# Exploring a minibinder's interface with a PD(D/E)XK endonuclease domain

The starting design was a 79-residue helical minibinder, set against strands and loops of a PD(D/E)XK endonuclease domain-containing protein from Bacteroidota. Every structure and binding effect described here came from computation, not from an experiment.

Target sequence: MSKMQNLYLGQAGHLLVMSELLYRGWNVAIPQVDRGDDIFVVKDANGDLKRVQVKTAEGKKRLKGYSAKYNLRMDQLQTPFTPDVHYVFVMRKDDGWNKFIVIDRSVLFNHRIIDKVGYEKDGTLQLQISIHDNTSKCSKVDFSKYLNDWSKFPVINH

Starting binder sequence: MKRIFRIIEQLMEAYPDDEEMQRVLHRFRRLLRKNPKNVTTETLEDVEDEIEDVAFQSGGFDDDLVERLFEALERLARQ

Computed backbone of the complex, before any changes:
Amino acid sequence: MSKMQNLYLGQAGHLLVMSELLYRGWNVAIPQVDRGDDIFVVKDANGDLKRVQVKTAEGKKRLKGYSAKYNLRMDQLQTPFTPDVHYVFVMRKDDGWNKFIVIDRSVLFNHRIIDKVGYEKDGTLQLQISIHDNTSKCSKVDFSKYLNDWSKFPVINH
Amino acid sequence: MKRIFRIIEQLMEAYPDDEEMQRVLHRFRRLLRKNPKNVTTETLEDVEDEIEDVAFQSGGFDDDLVERLFEALERLARQ
């Protein structure tokens, strides 16, 4: 995929995540100053703020589902924020969008440290995430519980 | 079938110092030689997953030989 196509894919995944959050009743904003946060998510009535970072990749077809590679900065992954970051991994497949992987920064960091998920090179953590129907894995670790796990963003009835 | 053995051998030559890749490839080749009709779709899926994980650890996620092996596994699974 060309460098220009990757930029468009990234924006498409970003919009897709914003769309899901809006459907669930959460207001969304893009920070004017880019400090690594992609989306500020707000429950308007209560002022609760959440941070979301979106990573989008094209999935390669496998015998069982699809597999995609994502790049994270290790310095960002290991640095807690207040409020902390929710990662959303978005995968494009040949006939649409796959399920989201929704995972807290601290949980993903623990997987890196304890379960050795991913491959670290030059300050970048590369993650390989596979999705088939209702199952997912990353470096042999079961990631199925993160599939479409919007429990931190419950539907708000207005 | 001869094509998949050729790809396996090329991968063995491409990853000469990767002990885990060598063990996986030798095991899979032995299984294919012994009885190719006993190779289930589940076995092929497991081999694909294992090779993908090992190749990723070696920085080989986009390796053309690995992708050719996966294409050969897909053809074998459809038979």

The binder faced a patch rich in positive charge, mainly through helix 3. There, Glu45 lay against target Leu63 and Lys64, while Glu48 touched target Arg62 and Leu63 and hydrogen-bonded to the leucine's backbone. Binder Glu52 formed a salt bridge with target Arg62, hydrogen-bonded to Ser67 and touched Gln128. Binder Asp49 and Asp53 met target Lys137, and Phe56 covered the surface around target Tyr119.

In the following loop, binder Phe61 rested on target Lys69. From helix 4, Glu67 and Phe70 engaged target Arg62, and Glu74 touched target Leu63. Each trial mutated the best design so far, called the parent sequence, and was judged against it.

## Trial 1: p.Phe70Trp

The mutation p.Phe70Trp in helix 4 was predicted to weaken binding greatly. Phenylalanine had rested against target Arg62, a favorable pairing of aromatic ring and positive charge. With tryptophan, the binder could not be placed reliably, perhaps because the larger ring did not fit. The parent sequence was retained.

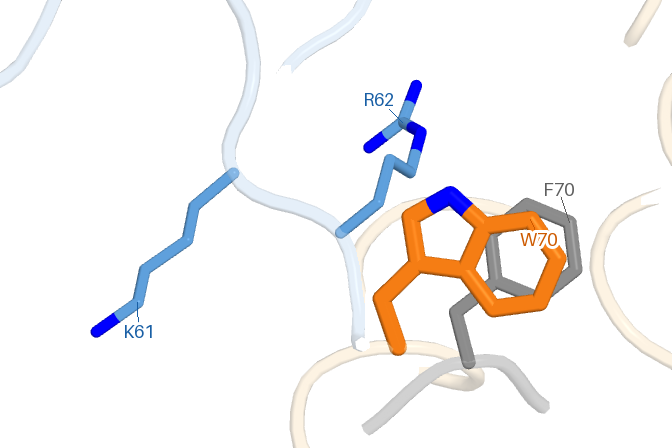
The site of p.Phe70Trp, with the old side chain in gray, the new one in orange, and target Lys61 and Arg62 in blue. Here and below, any dashes link polar atoms that lie close in one sampled model; some don't hold up in repeat predictions, and the text doesn't count them.

## Trial 2: p.Glu48Trp

With p.Glu48Trp in helix 3, the modelled interaction got much weaker, and the mutation was dropped. No dependable binding arrangement emerged. Tryptophan is bulky and cannot accept the hydrogen bond that glutamate took from the backbone of target Leu63, either of which could explain the result.

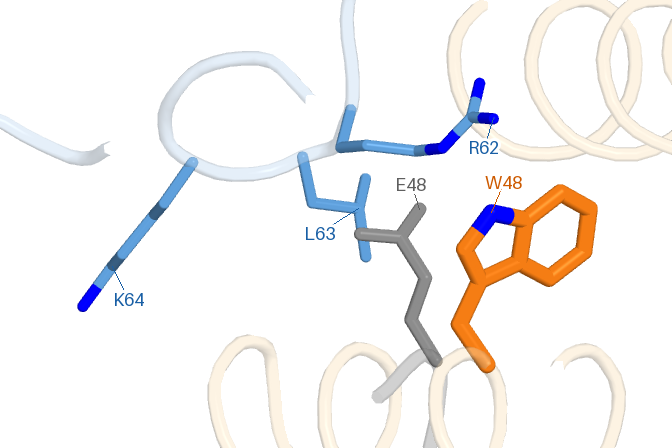
The mutation p.Glu48Trp beside target Arg62, Leu63 and Lys64.

## Trial 3: p.Leu73Pro

The p.Leu73Pro variant scored far below the parent sequence and was discarded. The leucine had only grazed target Leu63, yet with proline the binder's position became uncertain. Proline disrupts helical backbones, so it probably distorted helix 4 and the contacts built on it.

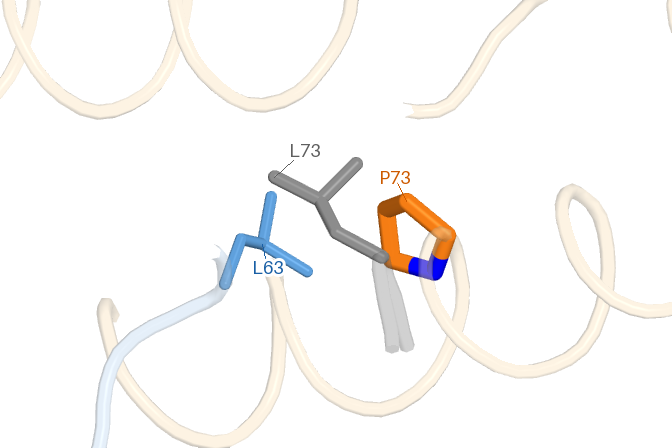
The mutation p.Leu73Pro near target Leu63.

## Trial 4: p.Glu74Ile

The predicted effect of p.Glu74Ile in helix 4 was neutral, so the parent sequence stayed. Glutamate had touched target Leu63, and isoleucine also reached target Lys61 and Arg62. Elsewhere, binder Asp53 lost its salt bridge with target Lys137. The gain and loss may have cancelled, or neither may have mattered much.

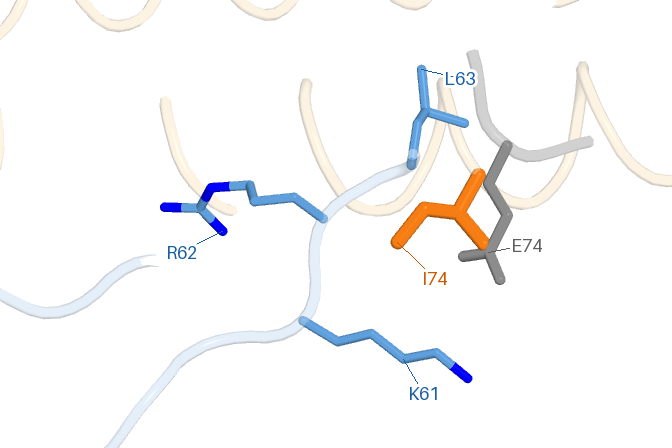
The mutation p.Glu74Ile with target Lys61, Arg62 and Leu63.

## Trial 5: p.Glu48Lys

The p.Glu48Lys variant was expected to be a far weaker binder and was set aside. Its placement on the target was unreliable. Lysine cannot accept the backbone hydrogen bond from target Leu63, and it would bring positive charge near target Arg62. Together with the tryptophan result, this suggested that the position needed a hydrogen-bond acceptor.

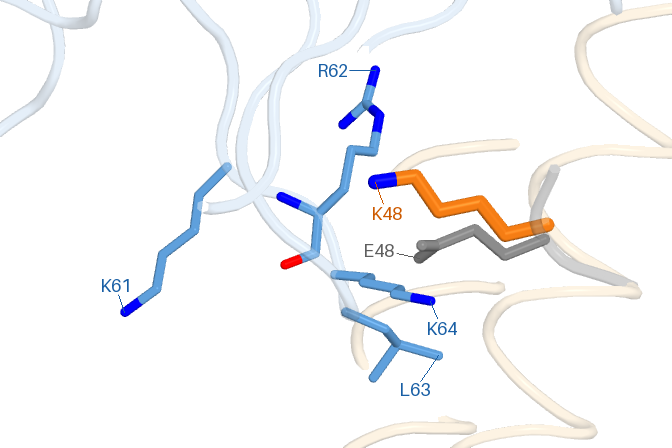
The p.Glu48Lys variant laid onto the earlier design's pose, with target Lys61, Arg62, Leu63 and Lys64.

## Trial 6: p.Asp53Tyr

With p.Asp53Tyr in helix 3, the modelled interaction got stronger. Aspartate had formed a salt bridge with target Lys137 and touched Lys140, whereas tyrosine lay against target Ser139 and Lys140. A broad ring covering this loop may have been worth more than a charge pair that had to compete with water. The variant became the parent sequence.

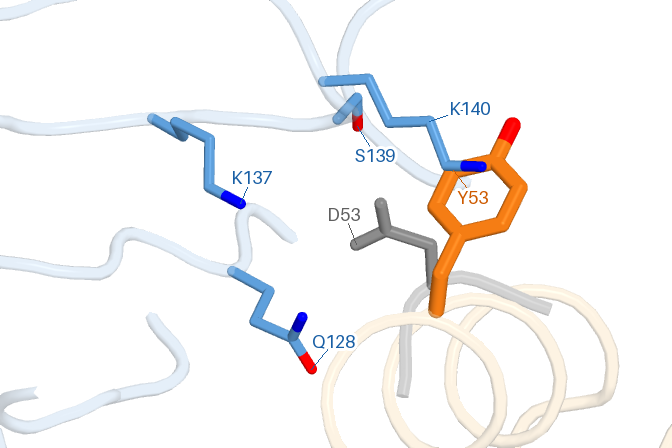
The mutation p.Asp53Tyr among target Gln128, Lys137, Ser139 and Lys140.

## Trial 7: p.Asp49Glu/p.Val54Ile/p.Leu65Glu

The combination p.Asp49Glu/p.Val54Ile/p.Leu65Glu scored above the parent sequence, and all three mutations were carried forward. Binder position 49 formed a salt bridge with target Lys137 both before and after. Positions 54 in helix 3 and 65 in helix 4 had no lasting target contact in either design. The longer Glu49 might have reached the lysine more comfortably, or the added negative charge might have suited the basic patch, but no single mutation could be credited.

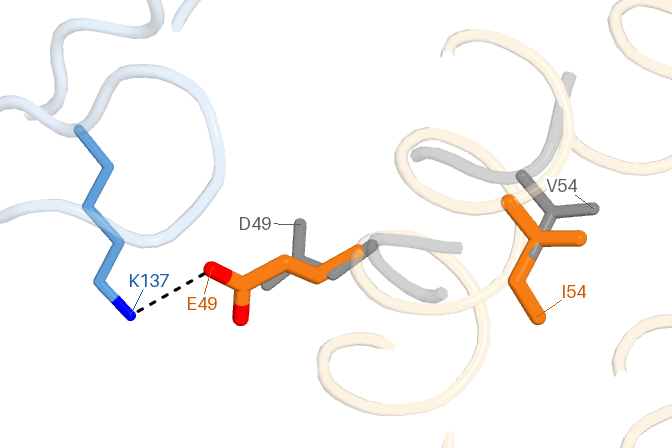
The mutations p.Asp49Glu/p.Val54Ile with target Lys137.

## Trial 8: p.Phe70Gln

For p.Phe70Gln, the predicted effect was strongly negative. Glutamine still touched target Arg62 and even added a hydrogen bond to it, but a salt bridge between binder Asp62 and target Lys60 disappeared. Since both a larger ring and a polar side chain fared poorly, phenylalanine's particular size and shape seemed to matter, and it stayed.

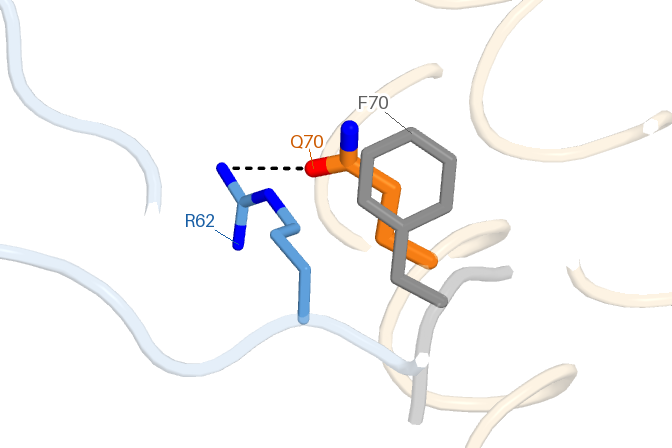
The mutation p.Phe70Gln next to target Arg62.

## Trial 9: p.Phe56Ala

The mutation p.Phe56Ala in helix 3 was predicted to strengthen binding and joined the parent sequence. Phenylalanine had spread over target Gly118, Tyr119, Gln126, Leu127 and Gln128, while alanine touched only Gln128. However, binder Phe61 gained contacts with target Lys60, Ser67 and Ala68. Removing one ring apparently let another settle more closely against the target.

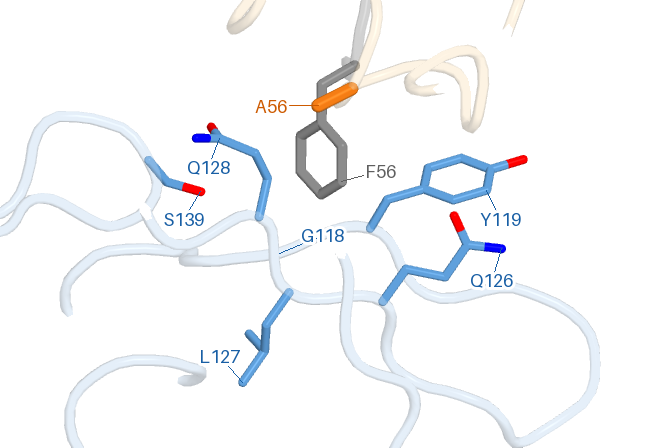
The mutation p.Phe56Ala with target Gly118, Tyr119, Gln126, Leu127, Gln128 and Ser139.

## Trial 10: p.Glu50Ala

The p.Glu50Ala variant scored far below the parent sequence and was not kept. In the parent, this helix 3 glutamate formed a salt bridge with target Lys140, whereas alanine made no stable contact. New salt bridges arose with target Lys64 and Lys69, but packing was lost at target Lys60, Leu63 and Gln128. The Lys140 pairing may have helped seat the whole helix.

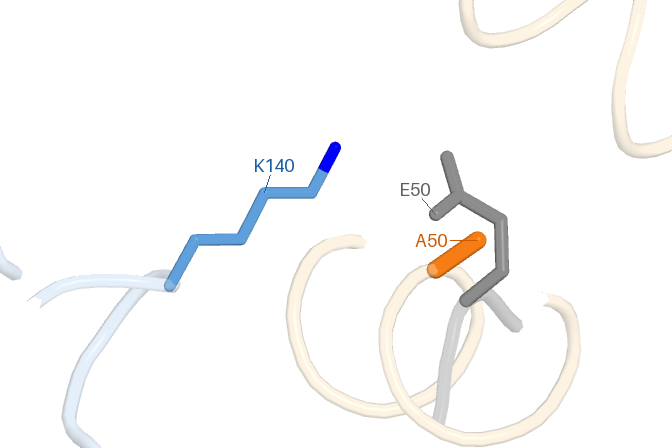
The mutation p.Glu50Ala beside target Lys140.

## Trial 11: p.Gly59Pro/p.Phe61Pro/p.Glu67Asp

The modelled interaction got much weaker with p.Gly59Pro/p.Phe61Pro/p.Glu67Asp, leaving the parent sequence in place. Binder Pro59 leaned on target Tyr119, and Asp67 preserved the salt bridges with target Lys60 and Arg62. But Pro61 lost all of phenylalanine's packing, and binder Asp62 lost its pairings with target Lys60 and Lys69. The prolines plausibly reshaped the loop, though the mutations were not tested separately.

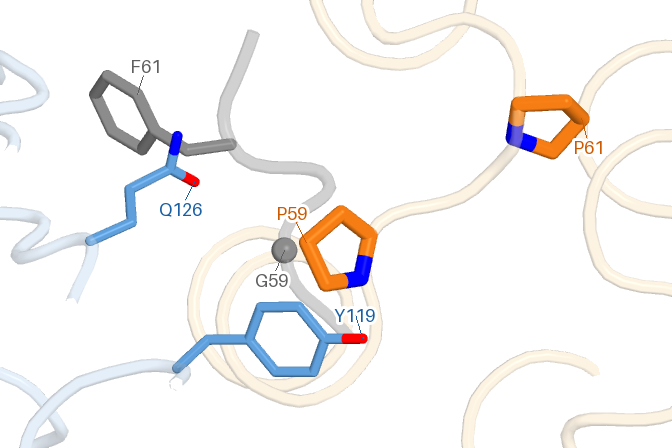
The mutations p.Gly59Pro/p.Phe61Pro near target Tyr119 and Gln126, with the old binder laid onto the new pose.

## Trial 12: p.Glu48Asp/p.Glu52Val/p.Glu67Asn

Together, p.Glu48Asp/p.Glu52Val/p.Glu67Asn were predicted to weaken binding sharply, and none was kept. The shorter Asp48 touched target Leu63 without the backbone hydrogen bond. Val52 retained only packing against target Gln128, and Asn67 merely brushed target Lys60. All three positions lost contact with target Arg62, a likely shared cause, although their individual costs remained unknown.

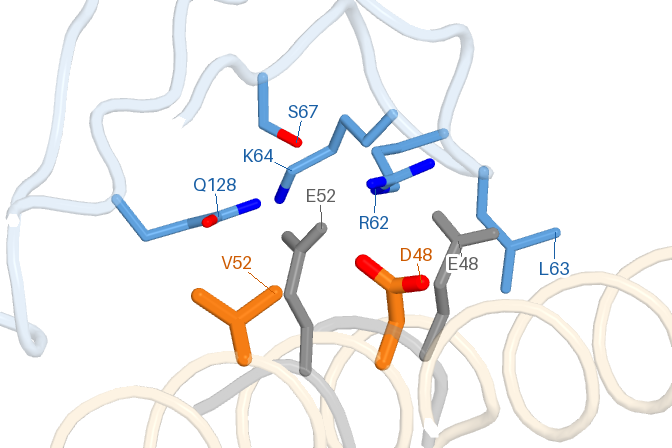
The mutations p.Glu48Asp/p.Glu52Val with target Arg62, Leu63, Lys64, Ser67 and Gln128.

## Trial 13: p.Glu52Lys

The charge reversal p.Glu52Lys had a large negative predicted effect and was rejected. Glutamate had paired with target Arg62 and hydrogen-bonded to target Ser67 and Gln128. With lysine, no trustworthy complex emerged, probably because it could not replace those bonds and would repel the arginine.

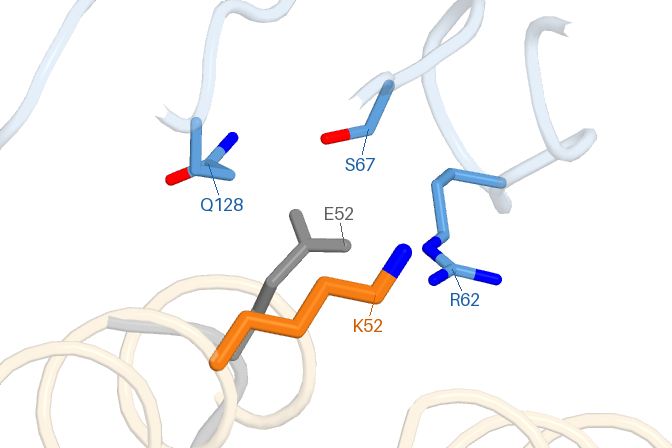
The p.Glu52Lys variant laid onto the earlier design's pose, with target Arg62, Ser67 and Gln128.

## Trial 14: p.Leu44Trp/p.Glu50Asp/p.Gly59Met

The p.Leu44Trp/p.Glu50Asp/p.Gly59Met variant was expected to be a much weaker binder and was not adopted. Trp44, like the leucine before it, hardly reached target Leu63, and Asp50 kept the salt bridge with target Lys140. Met59 lay against target Tyr119, Lys121 and Gln126, but the binder shifted. Its Tyr53 left target Ser139 and Lys140, and its Arg23 approached that positively charged lysine. The rearrangement may have cost more than the new packing supplied.

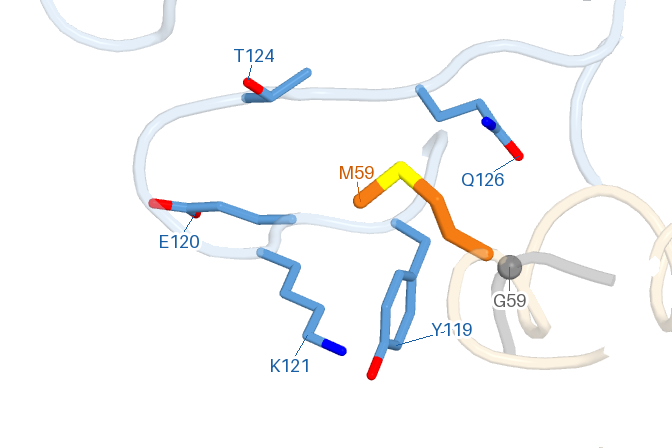
The mutation p.Gly59Met with target Tyr119, Glu120, Lys121, Thr124 and Gln126.

## Trial 15: p.Glu52Pro

With p.Glu52Pro, the design scored far below the parent sequence, which was retained. Proline touched target Gln128 but made none of glutamate's polar bonds, and the binder moved on the target. Strain in helix 3 may have contributed, although every replacement tried here had also removed the carboxylate that faced target Arg62.

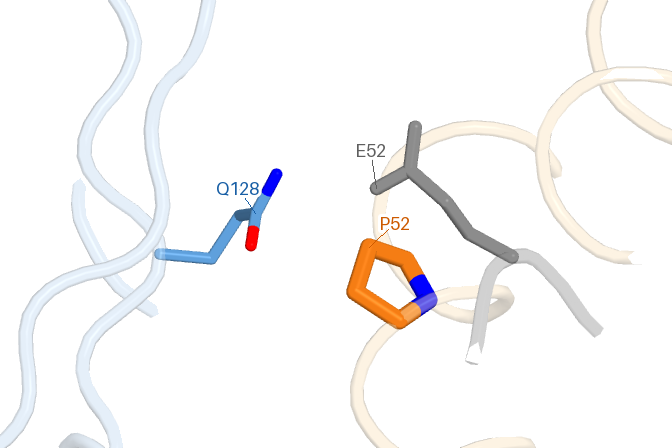
The mutation p.Glu52Pro near target Gln128, with the old binder laid onto the new pose.

## Trial 16: p.Glu50Ala/p.Phe61Tyr/p.Glu74Ile

The predicted effect of p.Glu50Ala/p.Phe61Tyr/p.Glu74Ile was negative, and the set was dropped. The binder shifted, and neither Ala50 nor Tyr61 held a lasting contact. Ile74 spread over target Lys61, Arg62 and Leu63, while binder Glu49 lost its salt bridge with target Lys137. The earlier result for p.Glu50Ala made that mutation a plausible contributor, but the tyrosine's own effect was not isolated.

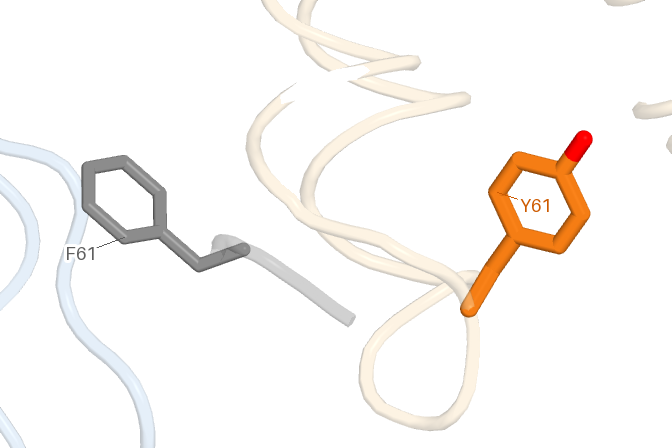
The mutation p.Phe61Tyr, with the old binder laid onto the new pose and no target residue close enough to draw.

## The resulting design

The best design came from trial 9 and carried p.Asp49Glu/p.Asp53Tyr/p.Val54Ile/p.Phe56Ala/p.Leu65Glu. It was expected to be a much stronger binder than the starting design, and its interface was predicted with confidence.

Final binder sequence: MKRIFRIIEQLMEAYPDDEEMQRVLHRFRRLLRKNPKNVTTETLEDVEEEIEYIAAQSGGFDDDEVERLFEALERLARQ

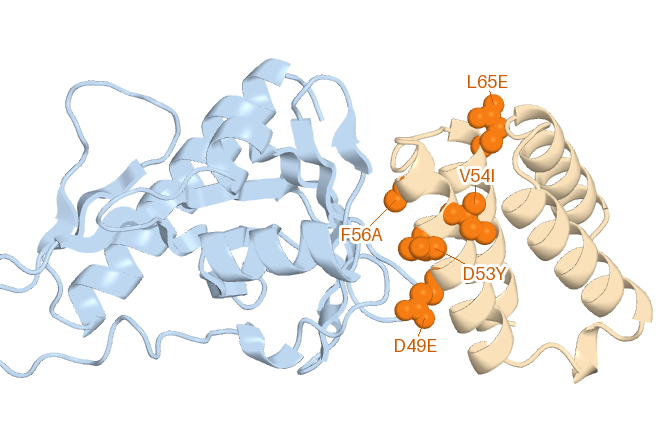
The whole final complex, with the target in pale blue, the binder in pale orange and side chains that differ from the start as orange spheres.

## What this target wants from a binder

The predictions favored well-placed acidic side chains facing the target's basic patch. At the center, binder Glu48 bonded to the backbone of target Leu63, and binder Glu52 linked target Arg62, Ser67 and Gln128. An acid at binder position 50, paired with target Lys140, was also favored. Binder Glu49, Asp62 and Glu67 supplied further salt bridges, though their importance was not tested singly.

For packing, the predictions favored binder Phe70 on target Arg62 and binder Tyr53 on target Ser139 and Lys140. They also preferred a small alanine at binder position 56, which apparently let Phe61 settle against the target strand from Ser67 to Lys69. Binder position 74 tolerated either glutamate or isoleucine.

The changes to avoid, by the same predictions, were lysine at binder positions 48 and 52, tryptophan at 48 and 70, glutamine at 70, alanine at 50, and proline in the interface helices. Combinations that altered the loop at positions 59 or 61 were also disfavored. Extra local contacts brought no predicted gain in several trials where established ones were lost elsewhere.